A binder at this site has to satisfy two kinds of chemistry at once: a strand edge that offers backbone hydrogen bonds, and, beyond a proline-containing loop, a helix that mixes hydrophobic side chains with polar and charged ones. The target was phosphoribosylglycinamide formyltransferase from Leptospiraceae, an enzyme of purine biosynthesis, and the binder was a nanobody. All structures and binding changes here were predicted by a computational model, and none was measured.

Target sequence: MARIVALASGKGTNFRALLEAAAEGRIFEAEFVGLVVDRPHTGAEEAAHEAGIECTVVDYKSFASRKEYDQAFAKAVADYAPDLIVAAGYMRILDDDFVRSYPNRILNIHPSLLPAFPGLHAQRQALEYGVKVSGCTVHFVDEGLDSGPIVVQRAVSVPEGADEAQLTALIRSVEHESYIEAVSLFCEGRLRFDDRRVVILPGREE

Starting nanobody: QVQLQESGGGLVQAGGSLRLSCAASGSSISNFAMGWYRQAPGKQREFVAISTPLENVEAGSVKGRFTISRDNAKNTVYLQMNSLEPEDTAVYYCNVNNGVDQYWGQGTQVTVSA

Predicted structure:
């Protein structure tokens, strides 16, 4: 049974999708034990309350320094004793010491086919470049920008005439299932790490 | 292969309404993104509305006037167009996106007279 902590800064749409999948029995061997948010009054906190999941608010604005924030954040996460951390709309850069404390145990989802278009506004970058195919990537977090080992990628064709709102909706339509798949693979013990590559192992049953 | 057939276009006076339909065949659309695009003469094709299993989004230029909807049981997507303006005159195309593949309908003409 894997203990999962989610991180969020806002609405928490991917977090809510993961909770719903778990409640439907679609994520085996998983228990969401907490949510850590960097500000009060988020949609993610509301989702946690509705699902009976503890939420810890580490209010960034209440700390005198980034260092003090990072220490409180790391403690809040560590107090849940997670096996897996899922970043679900968490908007701050994770501290290097924090990342190094959880090697291959922090997942993030990014709205491009990495390594293309890292960083903010990936959908806008993609449209401005004129790609015909985009998508999303679920990857482990390392110290680089959107650069850690990839678990799942899902492609979407970019229609002629698309704008940022449409591409965002298209990519979002494959994000939830992609994240659910990646979390399920982790919790079922089906990920083997071969340097920076992730090998997906076959399931045990059948 | 998914095949798409648009219907419901025609001539309407400014301020009027039309409802476009796009019937899909060859595969269920319940897990696909379905959209409406339009192209006026001499202009590039532009996004009008999209319906995914998660949400519906209308382009800013038509928000509040146009509404996309779907009926998965009938394998059909609709575009309700209200408060039509002459600038809405275009060929309207249905699109289905199942990820890497896209399919387009042949289009239906909408003409809005002053």
């Amino acid at each position: 049974m894997a203990r999962i902590v989610a991180l969020a800064s806002g609405k928490g749409t991917n977090f809510r999708a993961l909770l719903e999948a778990a409640a439907e029995g679609r994520i085996f061997e998983a228990e969401f034990v907490g949510l850590v948010v960097d500000r009060p009054h988020t949609g993610a906190e509301e989702a946690a309350h509705e699902a009976g999941i503890e939420c810890t608010v580490v209010d960034y604005k209440s700390f005198a320094s980034r260092k003090e924030y990072d220490q409180a954040f790391a403690k809040a996460v560590a107090d849940y004793a997670p096996d897996l951390i899922v970043a679900a709309g968490y908007m701050r850069i994770l501290d290097d010491d924090f990342v190094r404390s959880y090697p291959n145990r922090i997942l993030n989802i990014h709205p491009s086919l990495l390594p293309a278009f890292p960083g903010l506004h990936a959908q806008r970058q993609a449209l401005e470049y004129g790609v015909k195919v985009s998508g999303c990537t679920v990857h482990f977090v390392d110290e680089g920008l959107d650069s850690g080992p990839i678990v799942v990628q899902r492609a979407v064709s970019v229609p002629e005439g698309a704008d940022e709102a449409q591409l965002t909706a298209l990519i979002r339509s494959v994000e939830h299932e992609s994240y659910i798949e990646a979390v399920s693979l982790f919790c079922e013990g089906r990920l083997r790490f071969d340097d920076r590559r992730v090998v997906i192992l076959p399931g045990r049953e059948e | 292969q998914v095949q798409l057939q648009e219907s419901g276009g025609g001539l309407v006076q400014a301020g009027g309404s039309l409802r476009l339909s796009c019937a899909a065949s060859g595969s269920s659309i319940s897990n696909f993104a379905m959209g409406w695009y339009r192209q006026a003469p001499g202009k590039q094709r532009e996004f009008v509305a999209i319906s995914t299993p998660l949400e519906n989004v209308e382009a800013g230029s038509v928000k509040g006037r146009f509404t996309i909807s779907r009926d998965n049981a009938k394998n059909t997507v609709y575009l309700q167009m209200n408060s039509l303006e002459p600038e809405d005159t275009a060929v309207y195309y249905c699109n289905v996106n199942n990820g890497v593949d896209q399919y387009w309908g042949q289009g239906t003409q909408v003409t809005v007279s002053a």

Numbering runs sequentially along each chain, without an antibody scheme. In the starting model, the binder's CDR3 lay along the target strand from Ala155 to Ser157, its CDR2 faced the helix from Gln166 to His176, and its framework covered the intervening loop around Pro159. Each step was made on the baseline, the best design up to that point, and compared with it.

The first step was A33I in CDR1, where the alanine only grazed the target's Leu170. The variant was predicted to be strongly affinity-lowering, and the baseline stood. No reliable bound arrangement emerged, so there were no new contacts to inspect. Perhaps the branched side chain could not be accommodated among these neighbours.

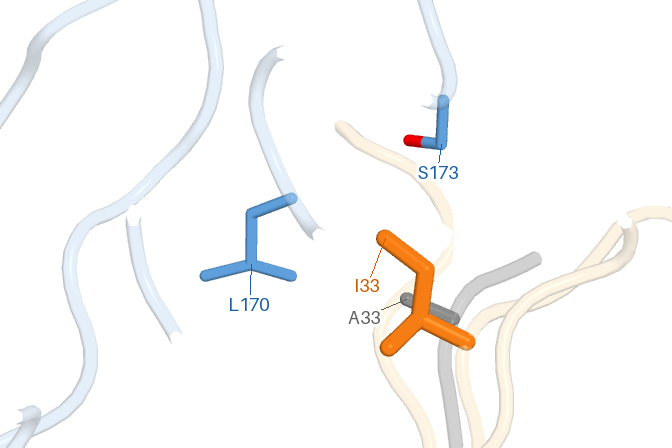
A33I beside Leu170 and Ser173, with the old side chain in gray, the new one in orange and target residues in blue. Each close-up shows one of several predicted models, with close polar atoms joined by dashes; some don't hold up in repeat predictions, and the text doesn't count them.

Next came E55N in CDR2, whose glutamate lay against the target's Arg172 and formed a salt bridge with it. The variant lost a great deal of predicted affinity and could not be placed with confidence. Asparagine is shorter and neutral, so losing the charge pair was a likely cause.

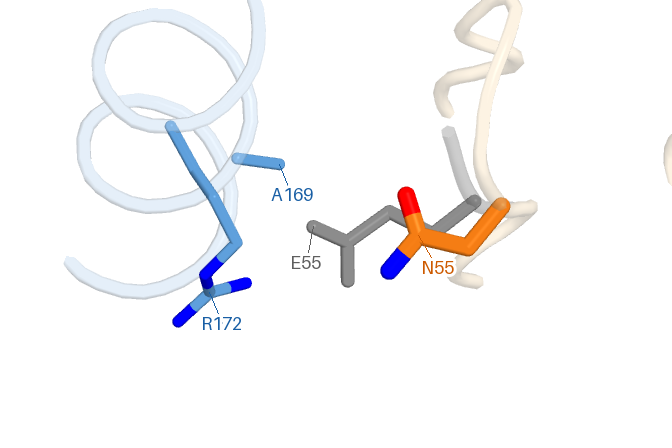
E55N laid onto the baseline's pose, with the target's Ala169 and Arg172.

I50L altered a CDR2 isoleucine that rested on Gln166 and Leu170 of the target helix. Here, predicted binding stayed about where it was, and Ile50 was retained. Leucine met the same residues, although the backbone hydrogen bond between the binder's Phe47 and the target's Gly161 disappeared. Apparently either hydrophobic isomer could cover this patch.

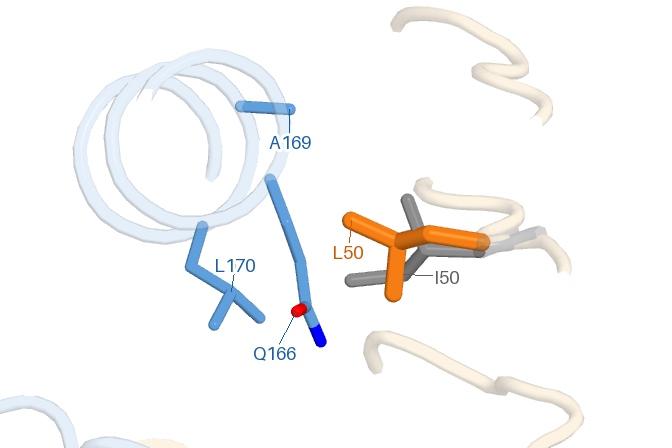
I50L with the target's Gln166, Ala169 and Leu170.

I50K put a lysine in place of that same isoleucine over Gln166 and Leu170. The model classed it as strongly affinity-lowering and found no dependable pose. Burying a positive charge against a leucine would be costly, which may explain the result.

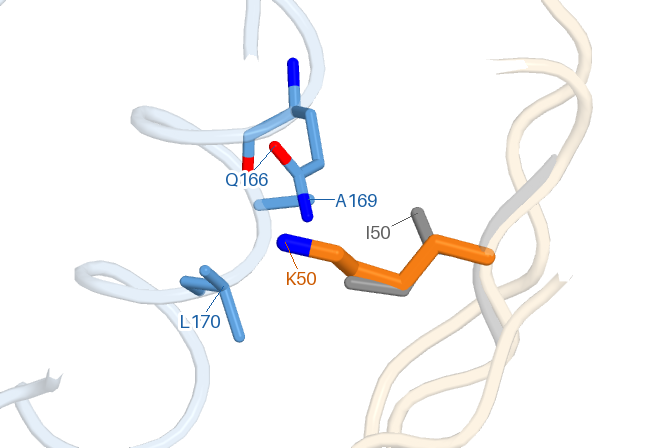
I50K laid onto the baseline's pose, facing the target's Gln166, Ala169 and Leu170.

In CDR3, Q102L replaced a glutamine that lay against the target's Ser157 and Pro159 and hydrogen-bonded to the backbone of Val158. This variant gained predicted affinity and became the baseline. Leucine kept the packing and gave up the hydrogen bond. Elsewhere, the binder's Tyr37 shifted its packing from Gln166 to Gly161, and Gly99 lost a backbone hydrogen bond to Ser157. A nonpolar surface against the proline ring was presumably worth more than the polar contacts surrendered.

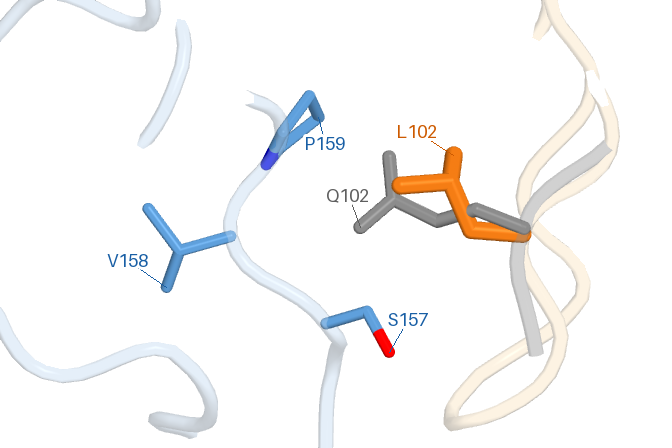
Q102L with the target's Ser157, Val158 and Pro159.

A33I was then tried on the baseline carrying Leu102, where Ala33 still just brushed the target's Leu170. Modelled binding again got much worse, with no trustworthy placement. Whatever hindered the isoleucine, the change at position 102 had not relieved it.

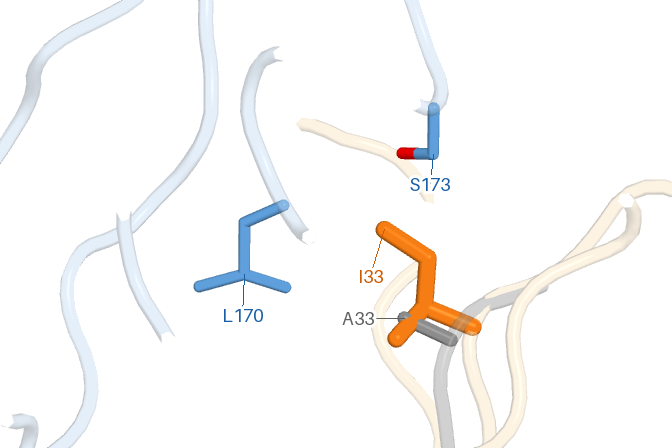
A33I in the Leu102 background, near the target's Leu170 and Ser173.

The following step paired N95V with D101S in CDR3. Asn95 had marginal contact with the target's Pro159, as did Asp101 with Ser157. The pair was predicted to be affinity-lowering and was dropped. Val95 made no consistent contact, and Ser101 remained at the fringe of Ser157. The binder also lost Phe47's backbone bond to Gly161 and Val100's packing against Ala155. One or both original residues may have supported the loop's shape, but their effects could not be separated.

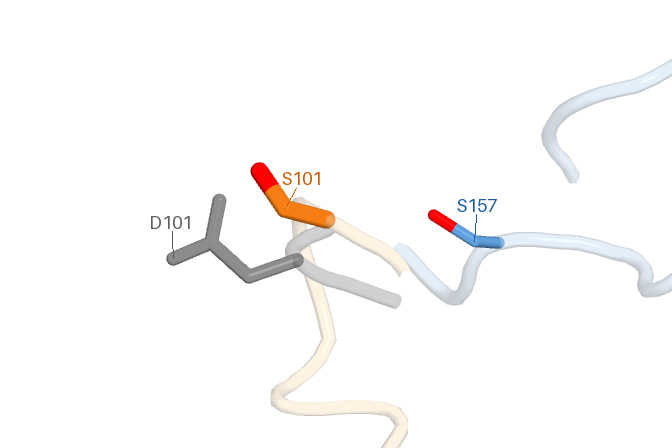
D101S beside the target's Ser157.

T52R and N97Y were made together. In CDR2, Thr52 sat against the target's Ser173, while in CDR3, Asn97 hydrogen-bonded to the Ser157 backbone and touched Leu170. The double variant lost much of its computed affinity, and its position on the target was uncertain. Both replacements were considerably larger, so crowding at either site was plausible.

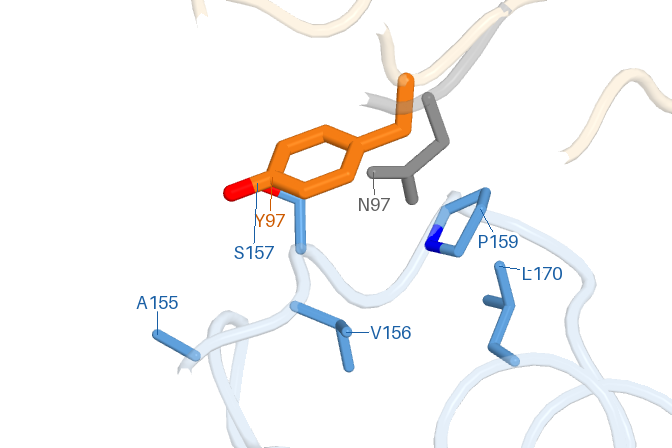
N97Y laid onto the baseline's pose, among target residues including Ser157, Pro159 and Leu170.

Another step combined A33I with N97Q, changing both the alanine at the edge of the target's Leu170 and the asparagine spanning Leu170 and the Ser157 backbone. For this pair, predicted binding got better, and both substitutions entered the baseline. Ile33 now packed properly against Leu170. Gln97 preserved the asparagine's contacts and added packing against Ser157, while the binder's Val100 reached Val156.

The same isoleucine had been strongly disfavored beside Asn97, so its effect depended on position 97. The longer glutamine may have held the strand while leaving room at Leu170. N97Q was never tried alone, however, so its own share of the gain remained unknown.

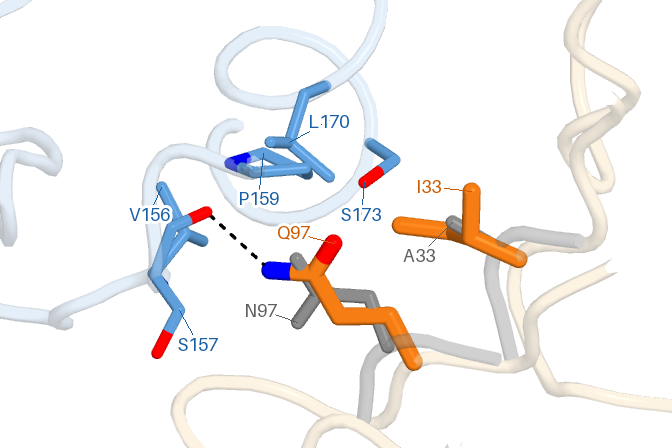
N97Q and A33I with target residues including Val156, Ser157 and Leu170.

V100Y enlarged a CDR3 valine that lay on the target's Ala155 and Val156 and made a backbone hydrogen bond to Ser157. It came out as affinity-lowering in the model, and valine stayed. Tyrosine kept the Ser157 bond, added a backbone bond to Ala155 and reached Val133, but no longer packed against Ala155 or Val156. A compact fit on the strand seemed to count for more than the added reach.

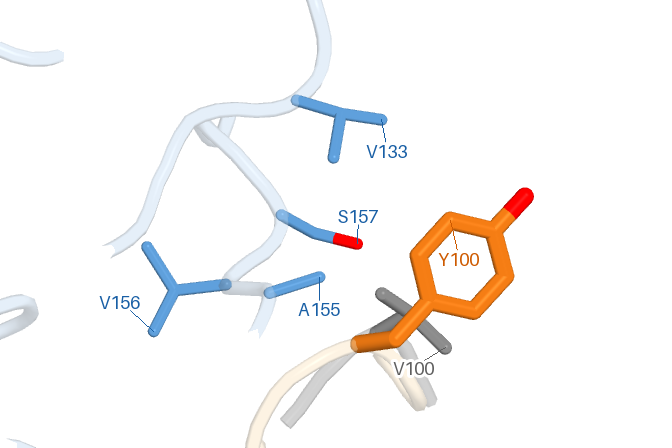
V100Y with the target's Val133, Ala155, Val156 and Ser157.

Q97Y was next coupled with V100I, replacing the glutamine that linked the target's Ser157 and Leu170 and the valine over Ala155 and Val156. This variant lost predicted affinity heavily and yielded no credible complex. Tyrosine at 97 had now appeared in both this pair and the one with T52R, suggesting that a rigid ring fitted poorly where an amide had bonded to the strand. Its partner could have contributed each time.

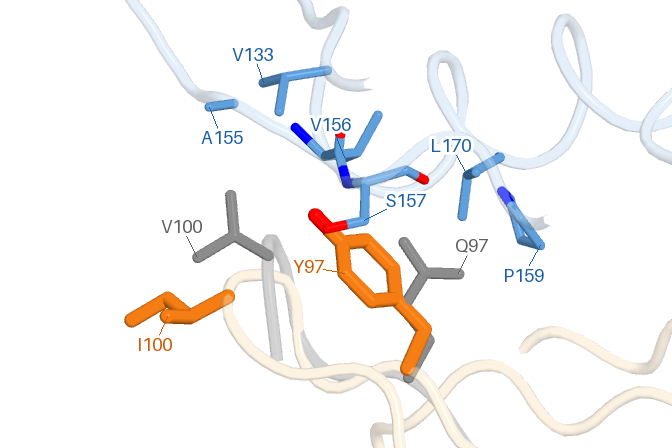
Q97Y and V100I laid onto the baseline's pose, with target residues including Ala155, Val156, Ser157 and Leu170.

I50T and N95R changed the isoleucine then resting on the target's Gln166 and the asparagine skimming Pro159. With these two, computed binding got far worse, and the model could not settle on a pose. Threonine offered less hydrophobic surface and arginine added bulk and charge, and either could have been responsible.

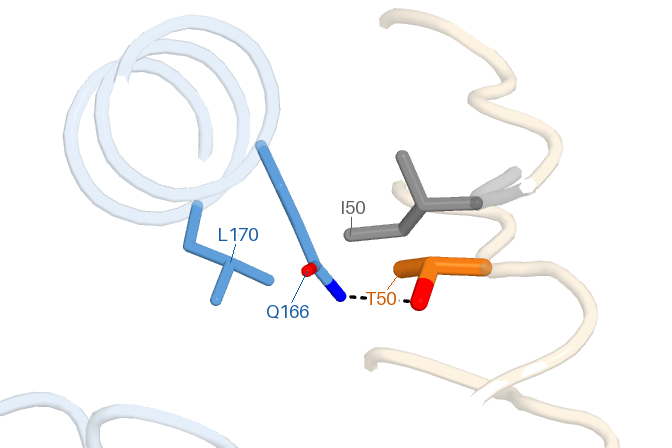
I50T with the target's Gln166 and Leu170.

G99S gave a side chain to the CDR3 glycine whose backbone paired with that of the target's Ser157. The substitution was predicted to be affinity-lowering and was not kept. Serine preserved the pairing and even added a hydrogen bond to the Ala155 backbone, so the contacts did not explain the loss. The loop may have needed glycine's conformational freedom.

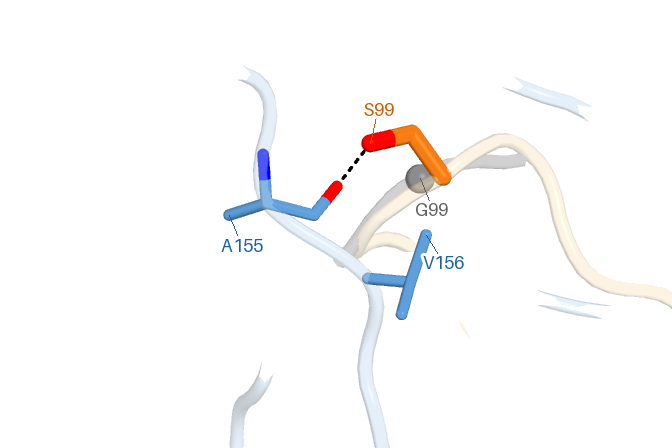
G99S near the target's Ala155 and Val156.

E55D and L102I were both conservative substitutions. Glu55 touched the target's Ala169 and formed the salt bridge to Arg172, and Leu102 lay on Pro159. The variant lost a large amount of predicted affinity. Asp55 retained the salt bridge but no longer met Ala169, Ile102 contacted Ser157 and Pro159, and the binder's Val57 picked up Ala165. Such modest differences hardly accounted for the drop. A shorter acid or altered branching might have strained the fit, but neither was tested alone.

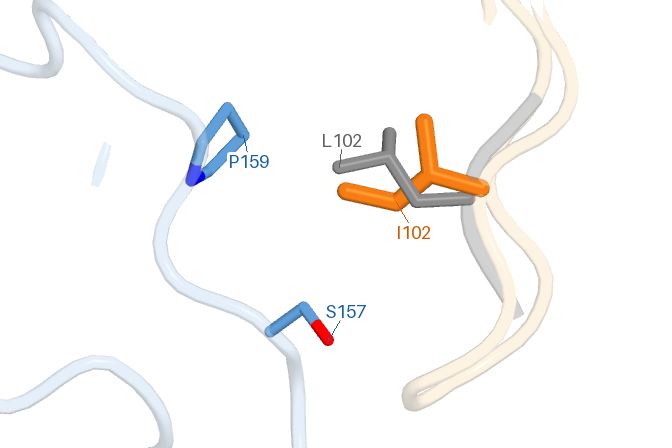
L102I with the target's Ser157 and Pro159.

I50N returned to the isoleucine lying against the target's Gln166. Modelled binding got much worse, although asparagine still touched that residue. Taken with the leucine, lysine and threonine variants, this suggested that position 50 needed a sizeable, uncharged hydrophobic side chain, and that contact alone was insufficient.

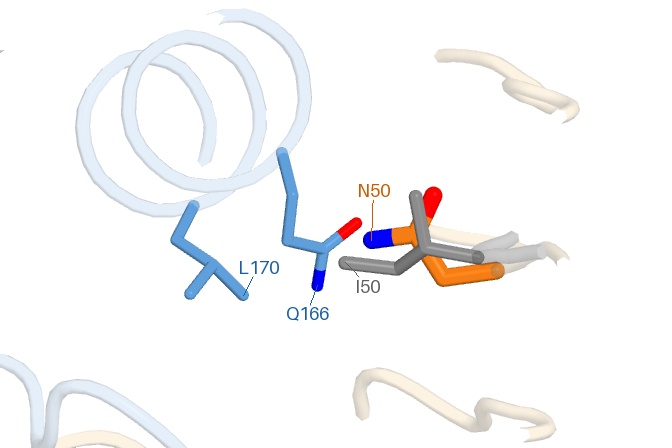
I50N facing the target's Gln166 and Leu170.

M34L changed a CDR1 methionine that had no persistent contact with the target. The variant was predicted to be affinity-enhancing and became the baseline. Leucine had no lasting contact either, so the interface offered no direct explanation. This position usually points into the nanobody core, where leucine might have steadied the neighbouring loops.

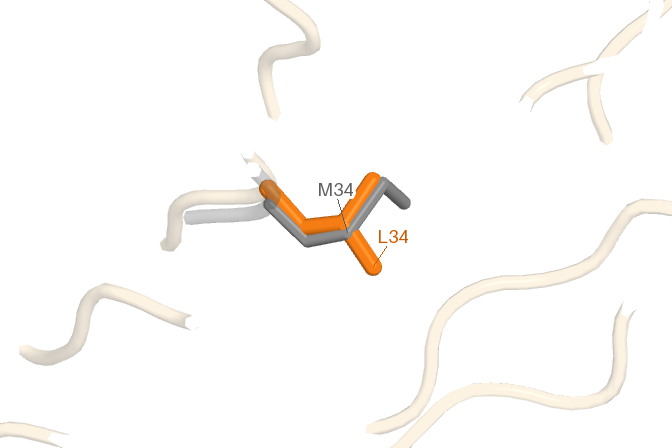
M34L, with no target residue close enough to be drawn.

That design was the best overall, carrying A33I, M34L, N97Q and Q102L. Its predicted binding was far better than that of the start, and its interface was modelled with confidence.

Final nanobody: QVQLQESGGGLVQAGGSLRLSCAASGSSISNFILGWYRQAPGKQREFVAISTPLENVEAGSVKGRFTISRDNAKNTVYLQMNSLEPEDTAVYYCNVQNGVDLYWGQGTQVTVSA

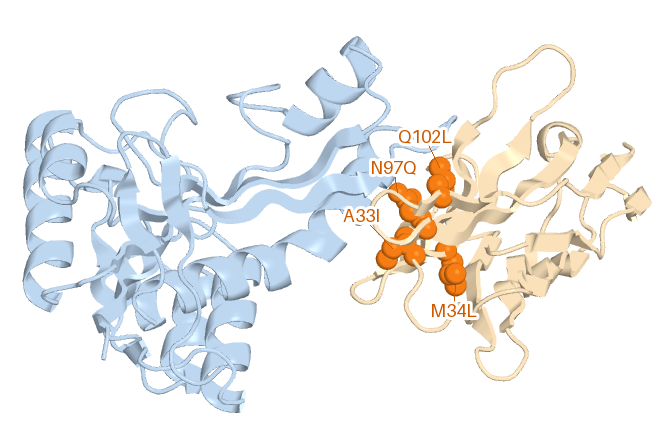
The final complex, with the target in pale blue, the binder in pale orange and the side chains that differ from the start as orange spheres.

Along the target strand, the predictions favored a compact CDR3: Gly99 pairing with the Ser157 backbone, Val100 covering Ala155 and Val156, and Gln97 linking the strand to Leu170. At the target's Pro159 they favored Leu102, alongside the binder's Tyr37 and Trp104. Tyr37 also hydrogen-bonded to Gln166 and Phe47 to Gly161, though these framework residues were never varied. On the helix, the preferences were isoleucine or leucine at binder position 50, Ile33 against Leu170 when accompanied by Gln97, and Glu55 opposite Arg172, with Thr52 and Leu54 covering Ser173 and His176. Behind the interface, leucine was preferred at 34.

The predictions argued against polar or charged residues at 50, losing the acid at 55, serine at 99, tyrosine at 100 and probably at 97, and Ile33 beside Asn97. Overall, they favored close hydrophobic packing around the existing strand pairing and salt bridge over the addition of further hydrogen bonds.